Antibody Fv designs against ribonuclease VapC

Target, bacterial ribonuclease VapC: MIVLDTHAWVWWATSSPRLSKNAAKAIHAARGVYVSAISCWEVAMLVAKGRLIFDRDVERWLELALKLPGIELVPLSLRIAVRSASLEEGFLGDPADCIIVATALEYGWVIVSKDQRIRSYPHVRAIW

Starting Fv, numbered sequentially along its heavy (H:) and light (L:) chains: VH: QITLKESGPTLVKPTQTLTLTCSFSGFSVSDKRVNAGWIRQPPGKALEWLALIVGNGYKYHTTSLKTRLTISKDTSKNQVVLTMTNMDPVDTATYYCARGVLEYSLTPKGLDIWGQGTTVTVSS VL: ELVLTQPPSVSAAPGQKVTISCSGSSSNLSILAVSWYQQLPGTAPKLLIYDDSKRASGIPDRFSGSKSGTSATLGITGLQTGDEADYYCGTFDDKSEQYVFGGGTELTVL

A model of the two together, with the target as the first chain:
């Protein structure tokens, strides 16, 4: 079971060469591939701020990206929300990163992420 | 041929407002993939980014100058405009406009086309 | 807030290889796209490399870019006297919502 951070999910969904070969192998091999609902918000914000652009409306793009084989959406539960605010040892990521890390910790999942802040956090396992 | 050209005053007095215009040729400022920005360089010093306007009209400003900077675009004239208030002699620099292009579903290509620059001197 | 640190100067003989480093003050650089710019004396900057390692149109393959962790590197092989310039790294830091340039590196070809 793995959870993708937002960049890894966008790179997977767009077949981007920025996704590492090791990350791609992990996604192909995983029994379940999860994406946090906060990643949907991050994608929408990146589009609204002109940092990311698609050939279609962002809501339509998100719908299609969530229908990729093996991809499942994880809602922001009360437990994940509270846990994300109290991550041990001062996790340095932004709020969305905190929610993704808290999601991985809550379910015991591995995170697929290039972000060194996530990969260096001792309480979560990361693949890149 | 794709070009950008800066225009505006070359001499302003302290406290005055500087208005610089970047004219786009060979492409449209209204293209949603096109980002345009302003960068300055004081004599003998490093590049300093000032502001960016993205294809959908969203704007970014360097934090230290945010209250002094306004960036806008005029699609009817195919131009991007920078306004900088309360000019000071330390703002003497060459001012460049530049564009970046977002590839479809990819990261941006950097600032791929630059104007030649316009030198602005601020002195009493 | 991201700071990009470059050596102030580097030098090498014609025909040699040089590398120019760009170190990020934040591990955030690991996910950002780094670009490299050349500024010849008295001219506007020119894009060399974007997206860490991709050459801009018309840039010869003796210019290369790479990134590992929080450090990006510009490589120049077969140095020519025409390569004497200032070189800047740059990236958009999505955390602070600002474009950031490095301090620049002056390349001298001896």

All structures here are modeled, and every effect on binding is a computed estimate that no experiment has tested.

L:Ser27Glu with L:Asn28Ser: a better binder than the starting Fv, by prediction. L:Ser27 rests against target Gln116, while the longer glutamate also reaches Arg117 and hydrogen-bonds to Ser120. L:Ser28 stays against target Arg117 but gives up the asparagine's hydrogen bond, and L:Lys95 no longer sits near that like charge. An acid plausibly suits this basic stretch of helix. Both swaps carry forward as the reference, the best design so far.

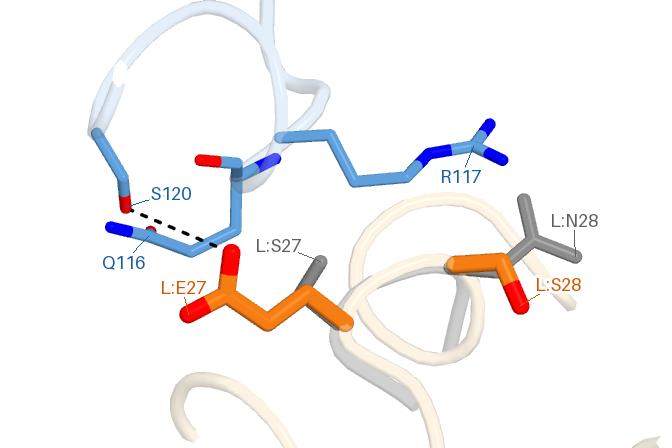
L:Ser27Glu and L:Asn28Ser beside target Gln116, Arg117 and Ser120, with old side chains gray, new ones orange and target residues blue. Each close-up shows one of several predicted models, with close polar atoms joined by dashes; the text follows the consensus of the predictions, so the two can differ.

Next entry, H:Tyr104Leu with L:Ser30Asp: a large predicted regression from the reference. In CDR-H3, leucine keeps target Phe54 and Asp55 but loses Ile53. L:Asp30 shifts to target Lys114, abandoning the serine's hydrogen bond to the Gln116 backbone. The bond from L:Glu27 to target Ser120 also disappears, so the cost may be spread over both loops.

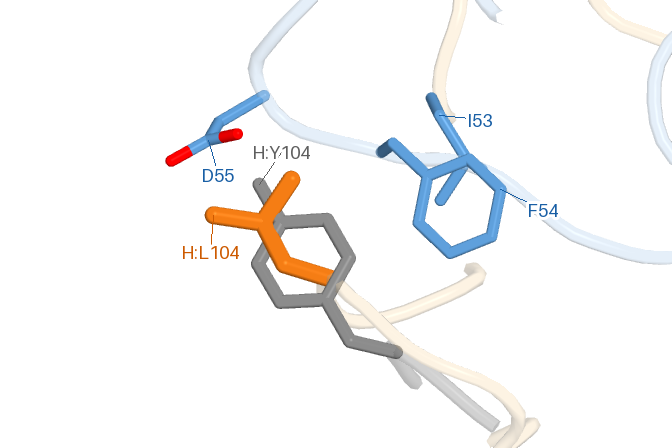
H:Tyr104Leu beside target Ile53, Phe54 and Asp55.

With H:Leu102Ile, H:Ser105Arg and H:Leu106Lys on the binder, modeled affinity roughly matches the reference. Where H:Ser105 only grazes the target, arginine lies against Thr14 and Phe54 and forms a backbone-to-backbone hydrogen bond with Ile53. However, H:Ile102 loses target Arg51, and H:Lys106 lets go of target His7 and Leu52. Gains and losses may cancel, and the reference stands.

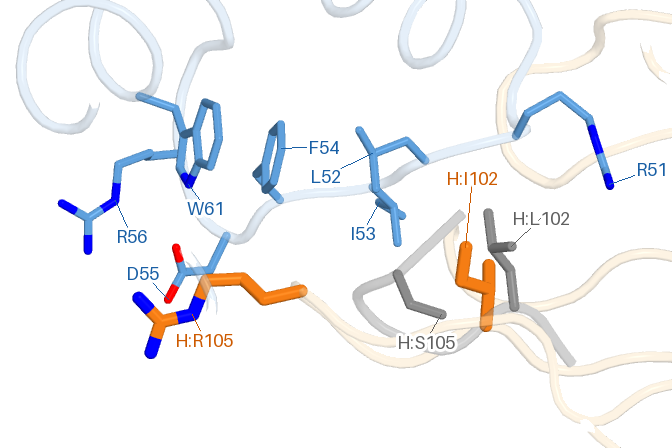
H:Leu102Ile and H:Ser105Arg near target Arg51, Leu52, Ile53 and Phe54.

For the design with H:Leu106Phe and L:Ser30Asp, we'd expect weaker binding than the reference's. Phenylalanine adds target Val10, Trp11 and Leu46 to the leucine's His7 and Leu52, a seemingly good hydrophobic match. But L:Asp30 again lacks the hydrogen bond to the target Gln116 backbone, and L:Glu27 again loses target Ser120. Those polar losses may outweigh the extra packing.

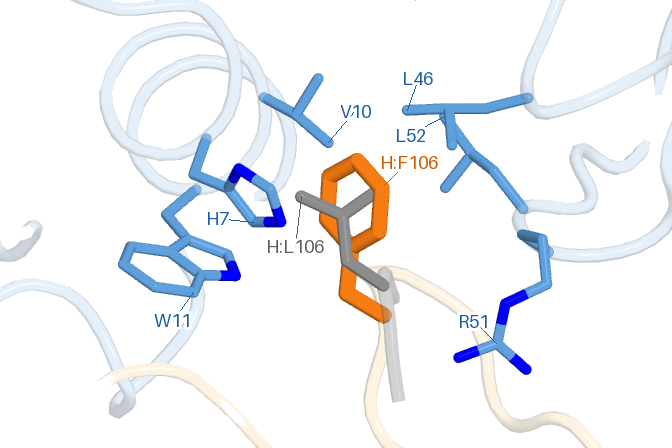
H:Leu106Phe among target His7, Val10, Trp11, Leu46 and Leu52.

The computed change in binding for H:Tyr58Met with H:Thr107Asp is a decrease. Methionine lies against target Lys49 as tyrosine does, and aspartate, like threonine, only brushes target Arg18 without forming a salt bridge. Elsewhere, H:Tyr104 slips off target Ile53. These small differences do not clearly explain the result.

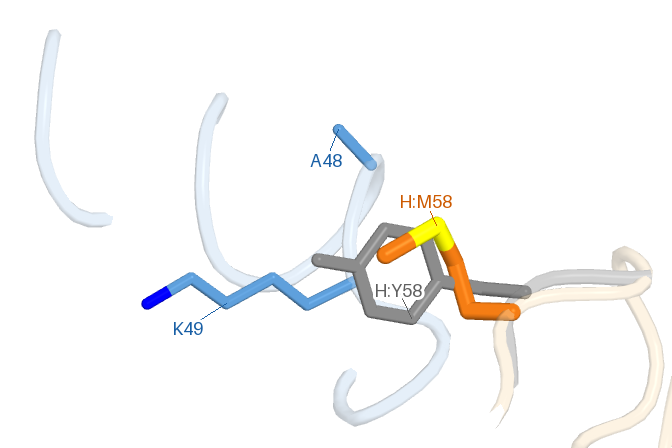
H:Tyr58Met beside target Ala48 and Lys49.

For H:Leu102Ile with L:Asp51Gly, predicted binding to the target is lower. H:Leu102 spans target Arg51, Leu52 and Ile53, whereas isoleucine retains only Ile53. Glycine removes the CDR-L2 carboxylate that pairs with target Arg18 and offers no lasting contact in return. The missing salt bridge is a plausible cost, though the reduced packing may contribute.

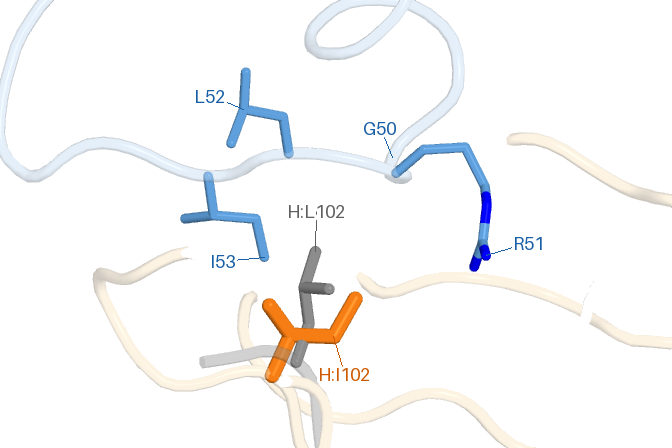
H:Leu102Ile beside target Gly50, Arg51, Leu52 and Ile53.

H:Tyr60Leu, H:Tyr104Thr and L:Phe92Met: a much worse binder, as modeled. H:Tyr60 hydrogen-bonds to the target Lys49 backbone and leans on Arg51, and leucine does neither. H:Thr104 gives up target Ile53, Phe54 and Asp55, while L:Met92 keeps target Arg51. H:Asn56 also loses its bond to the target Val47 backbone. New salt bridges from L:Lys95 to target Glu42 and Asp94 apparently cannot compensate.

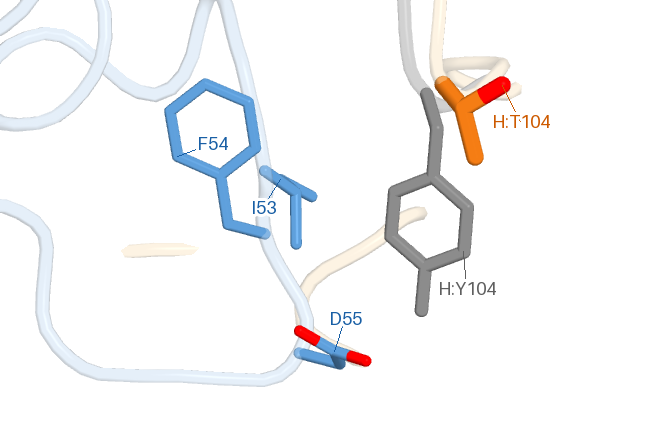
H:Tyr104Thr beside target Ile53, Phe54 and Asp55.

Next entry, H:Ser105Met with L:Phe92Asn: a steep predicted regression from the reference. Methionine gains target Thr14 and Phe54, and asparagine adds a hydrogen bond to target Arg51. Meanwhile, H:Tyr104 loses target Ile53 and Phe54, and L:Ser30 no longer rests against target Gln116. Methionine may displace its neighbor, or the arginine may be better served by an aromatic face than by a small amide.

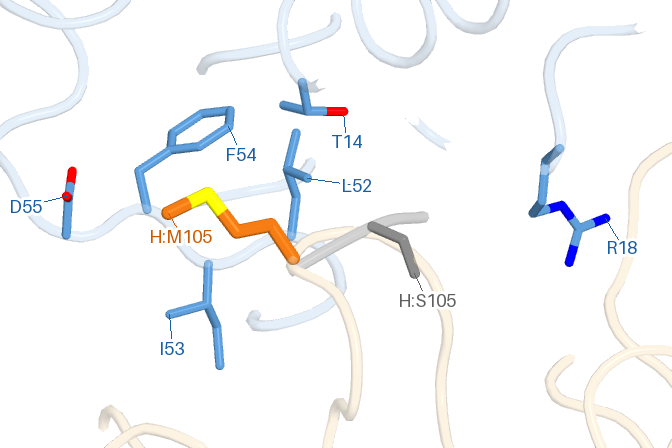
H:Ser105Met near target Thr14, Leu52, Ile53 and Phe54.

With H:Leu102Tyr and H:Leu106Ile on the binder, computed affinity falls below the reference. H:Tyr102 hydrogen-bonds to target Arg51 and keeps Ile53, but sacrifices the leucine's packing against Arg51 and Leu52. H:Ile106 adds target Val10 and Trp11. Broader contact with that hydrophobic patch is not enough here, perhaps because the bulky H:Tyr102 fits its own site poorly.

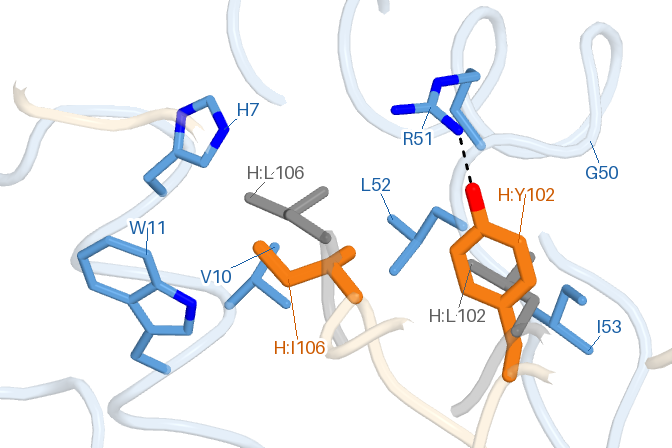
H:Leu106Ile and H:Leu102Tyr with target His7, Val10, Trp11, Arg51, Leu52 and Ile53.

For the design with H:Leu102Tyr, L:Glu27Ser and L:Ala33Gly, we'd expect far weaker binding than the reference's. This time tyrosine bonds to the target Gly50 backbone, again losing Leu52. Restoring L:Ser27 forfeits target Arg117 and Ser120, and L:Lys95 is back near that arginine's positive charge. L:Gly33 merely skims target Arg18, where alanine has no stable contact. The result is consistent with a useful role for L:Glu27, without isolating it.

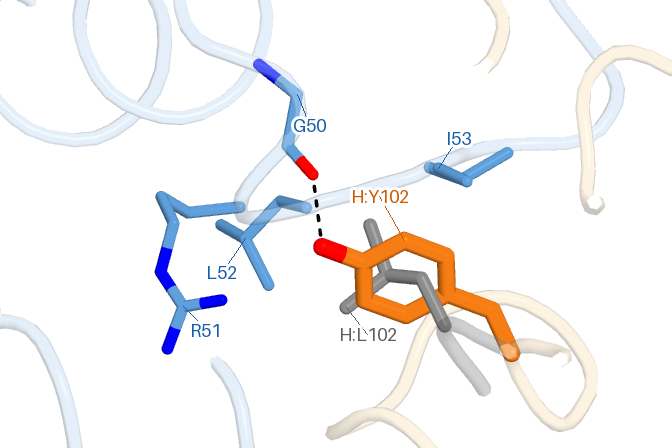
H:Leu102Tyr beside target Gly50, Arg51, Leu52 and Ile53.

The modeled change in binding for H:Asn56Met with L:Ser28Gly is a large decrease. The asparagine hydrogen-bonds to the backbone of target Val47 and Ala48 near the end of a helix. Methionine has no side-chain donor and hardly reaches Ala48. Glycine, in turn, loses most of the serine's contact with target Arg117. Both changes probably loosen the hold on the target's helices.

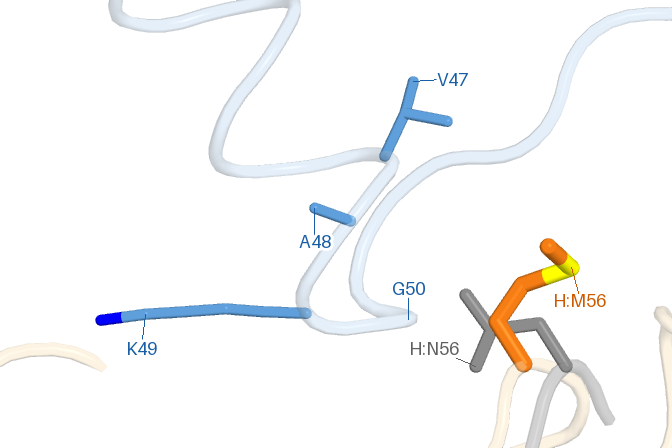
H:Asn56Met beside target Val47, Ala48, Lys49 and Gly50.

For H:Glu103Asp with H:Leu106Tyr, predicted binding to the target is higher. Either acid at H:103 makes only glancing contact with target Ile53. H:Tyr106 keeps target His7 and Leu52, adds Val10 and Arg51, and hydrogen-bonds through its own backbone to Arg18. A ring with a polar tip may suit this mix of hydrophobic and polar residues, although the two swaps are not tested apart. Both enter the reference.

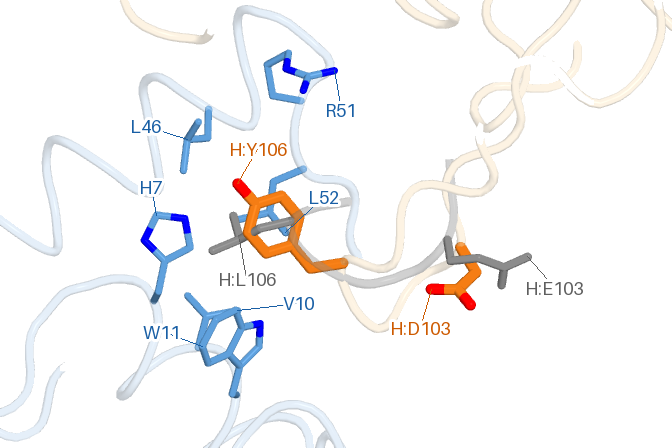
H:Leu106Tyr and H:Glu103Asp with target His7, Val10, Arg51 and Leu52.

H:Leu102Asn with H:Tyr104Phe: essentially no change in predicted binding. Phenylalanine preserves the contacts with target Ile53, Phe54 and Asp55, suggesting that the hydroxyl is dispensable. Asparagine gives up the leucine's close fit against target Arg51, Leu52 and Ile53, so that packing may matter little in this setting. Neither swap is kept.

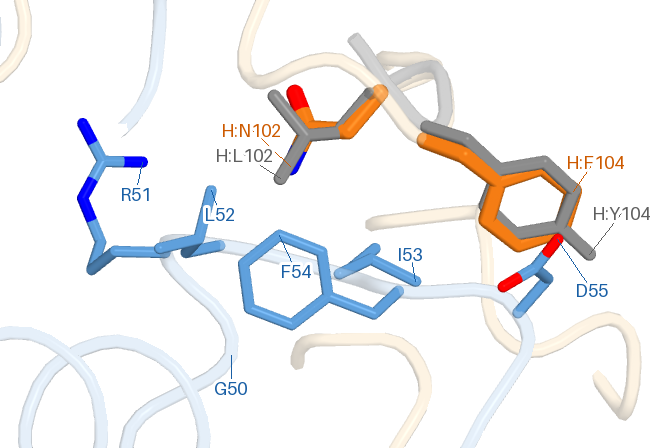
H:Tyr104Phe and H:Leu102Asn along target Gly50 through Asp55.

Next entry, H:Val54Ala, H:Tyr104Gly and H:Pro108Asp: a predicted improvement on the reference. Alanine still meets target Gly50. Glycine surrenders the tyrosine's packing on target Ile53, Phe54 and Asp55, and H:Leu102 loses target Leu52. However, H:Asp108 forms a salt bridge with target Arg51, whereas proline only brushes Arg18. The charge pair, perhaps helped by a more flexible loop, may outweigh the lost packing. All three swaps carry forward.

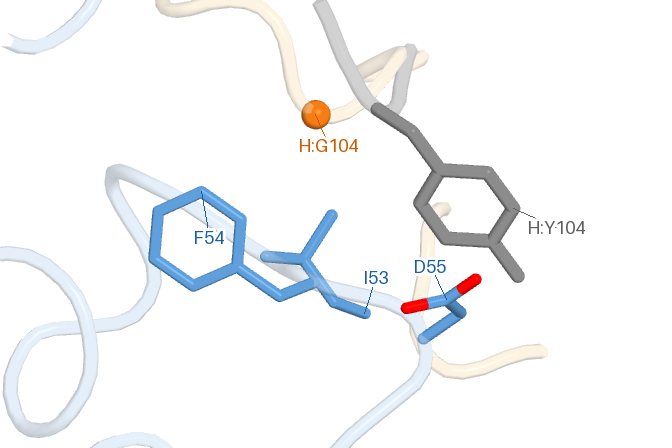
H:Tyr104Gly beside target Ile53, Phe54 and Asp55.

With H:Tyr58Asp and H:Leu102Val on the binder, computed affinity drops far below the reference. Valine retains target Arg51, but aspartate loses the ring's packing against target Lys49 and forms no salt bridge in its place. The damage seems to spread through CDR-H2: H:Ala54 leaves target Gly50, H:Asn56 loses its bond to target Val47, and H:Tyr60 comes off target Arg51. A new salt bridge from L:Asp52 to target Lys114 does not rescue the design.

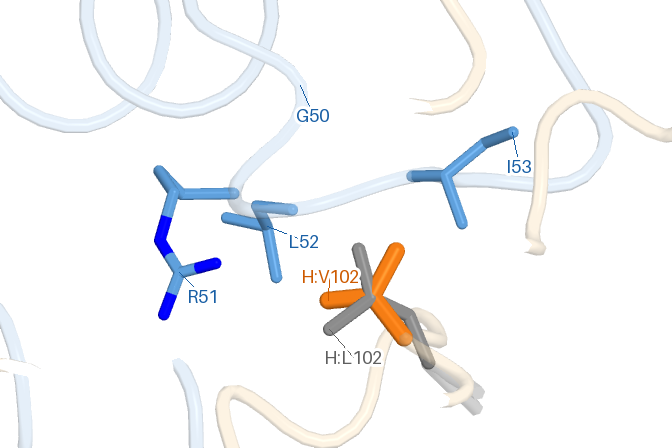
H:Leu102Val beside target Gly50, Arg51, Leu52 and Ile53.

The best design overall carries H:Val54Ala, H:Glu103Asp, H:Tyr104Gly, H:Leu106Tyr, H:Pro108Asp, L:Ser27Glu and L:Asn28Ser. Its interface is modeled with confidence, and it is predicted to bind far better than the starting Fv.

Final sequence: VH: QITLKESGPTLVKPTQTLTLTCSFSGFSVSDKRVNAGWIRQPPGKALEWLALIAGNGYKYHTTSLKTRLTISKDTSKNQVVLTMTNMDPVDTATYYCARGVLDGSYTDKGLDIWGQGTTVTVSS VL: ELVLTQPPSVSAAPGQKVTISCSGSSESLSILAVSWYQQLPGTAPKLLIYDDSKRASGIPDRFSGSKSGTSATLGITGLQTGDEADYYCGTFDDKSEQYVFGGGTELTVL

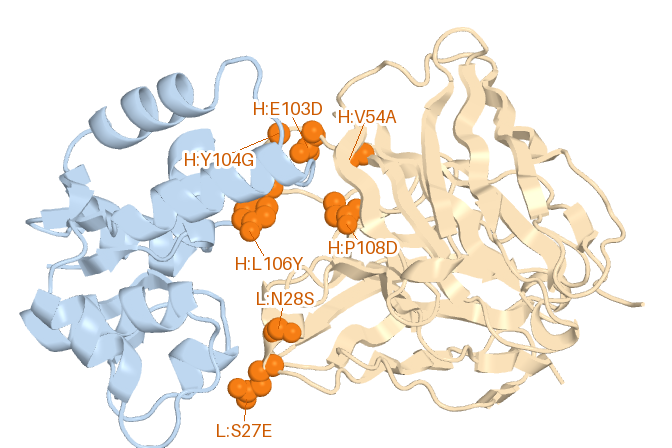
The whole final complex, with the target pale blue, the binder pale orange and side chains that differ from the start as orange spheres.

Since every design combines swaps, preferences at single positions are inferences. The predictions favor acids placed to meet the target's basic residues: H:Asp108 and L:Asp94 at Arg51, L:Asp51 at Arg18, and L:Glu97 at Lys49. Around target Gln116 and Arg117, they favor L:Glu27 with small polar serines at L:28 and L:30, while L:Ile31 covers target His7, Lys114 and Asp115. Along target Val47 to Arg51, they favor backbone hydrogen bonds from H:Asn56 and H:Tyr60, supported by the aromatic rings of H:Tyr58 and L:Phe92.

In CDR-H3, the predictions favor tyrosine at H:106, which in the final model hydrogen-bonds to target His7 and nestles against Val10, Leu46 and Leu52. H:104 can be glycine alongside H:Asp108 and H:Ala54, although leucine and threonine there appear only in much poorer designs. The models argue against aspartate at L:30 or H:58, tyrosine at H:102, and removing the CDR-H2 hydrogen bonds or the salt bridge to target Arg18. Added charge or added contact alone does not ensure better predicted binding.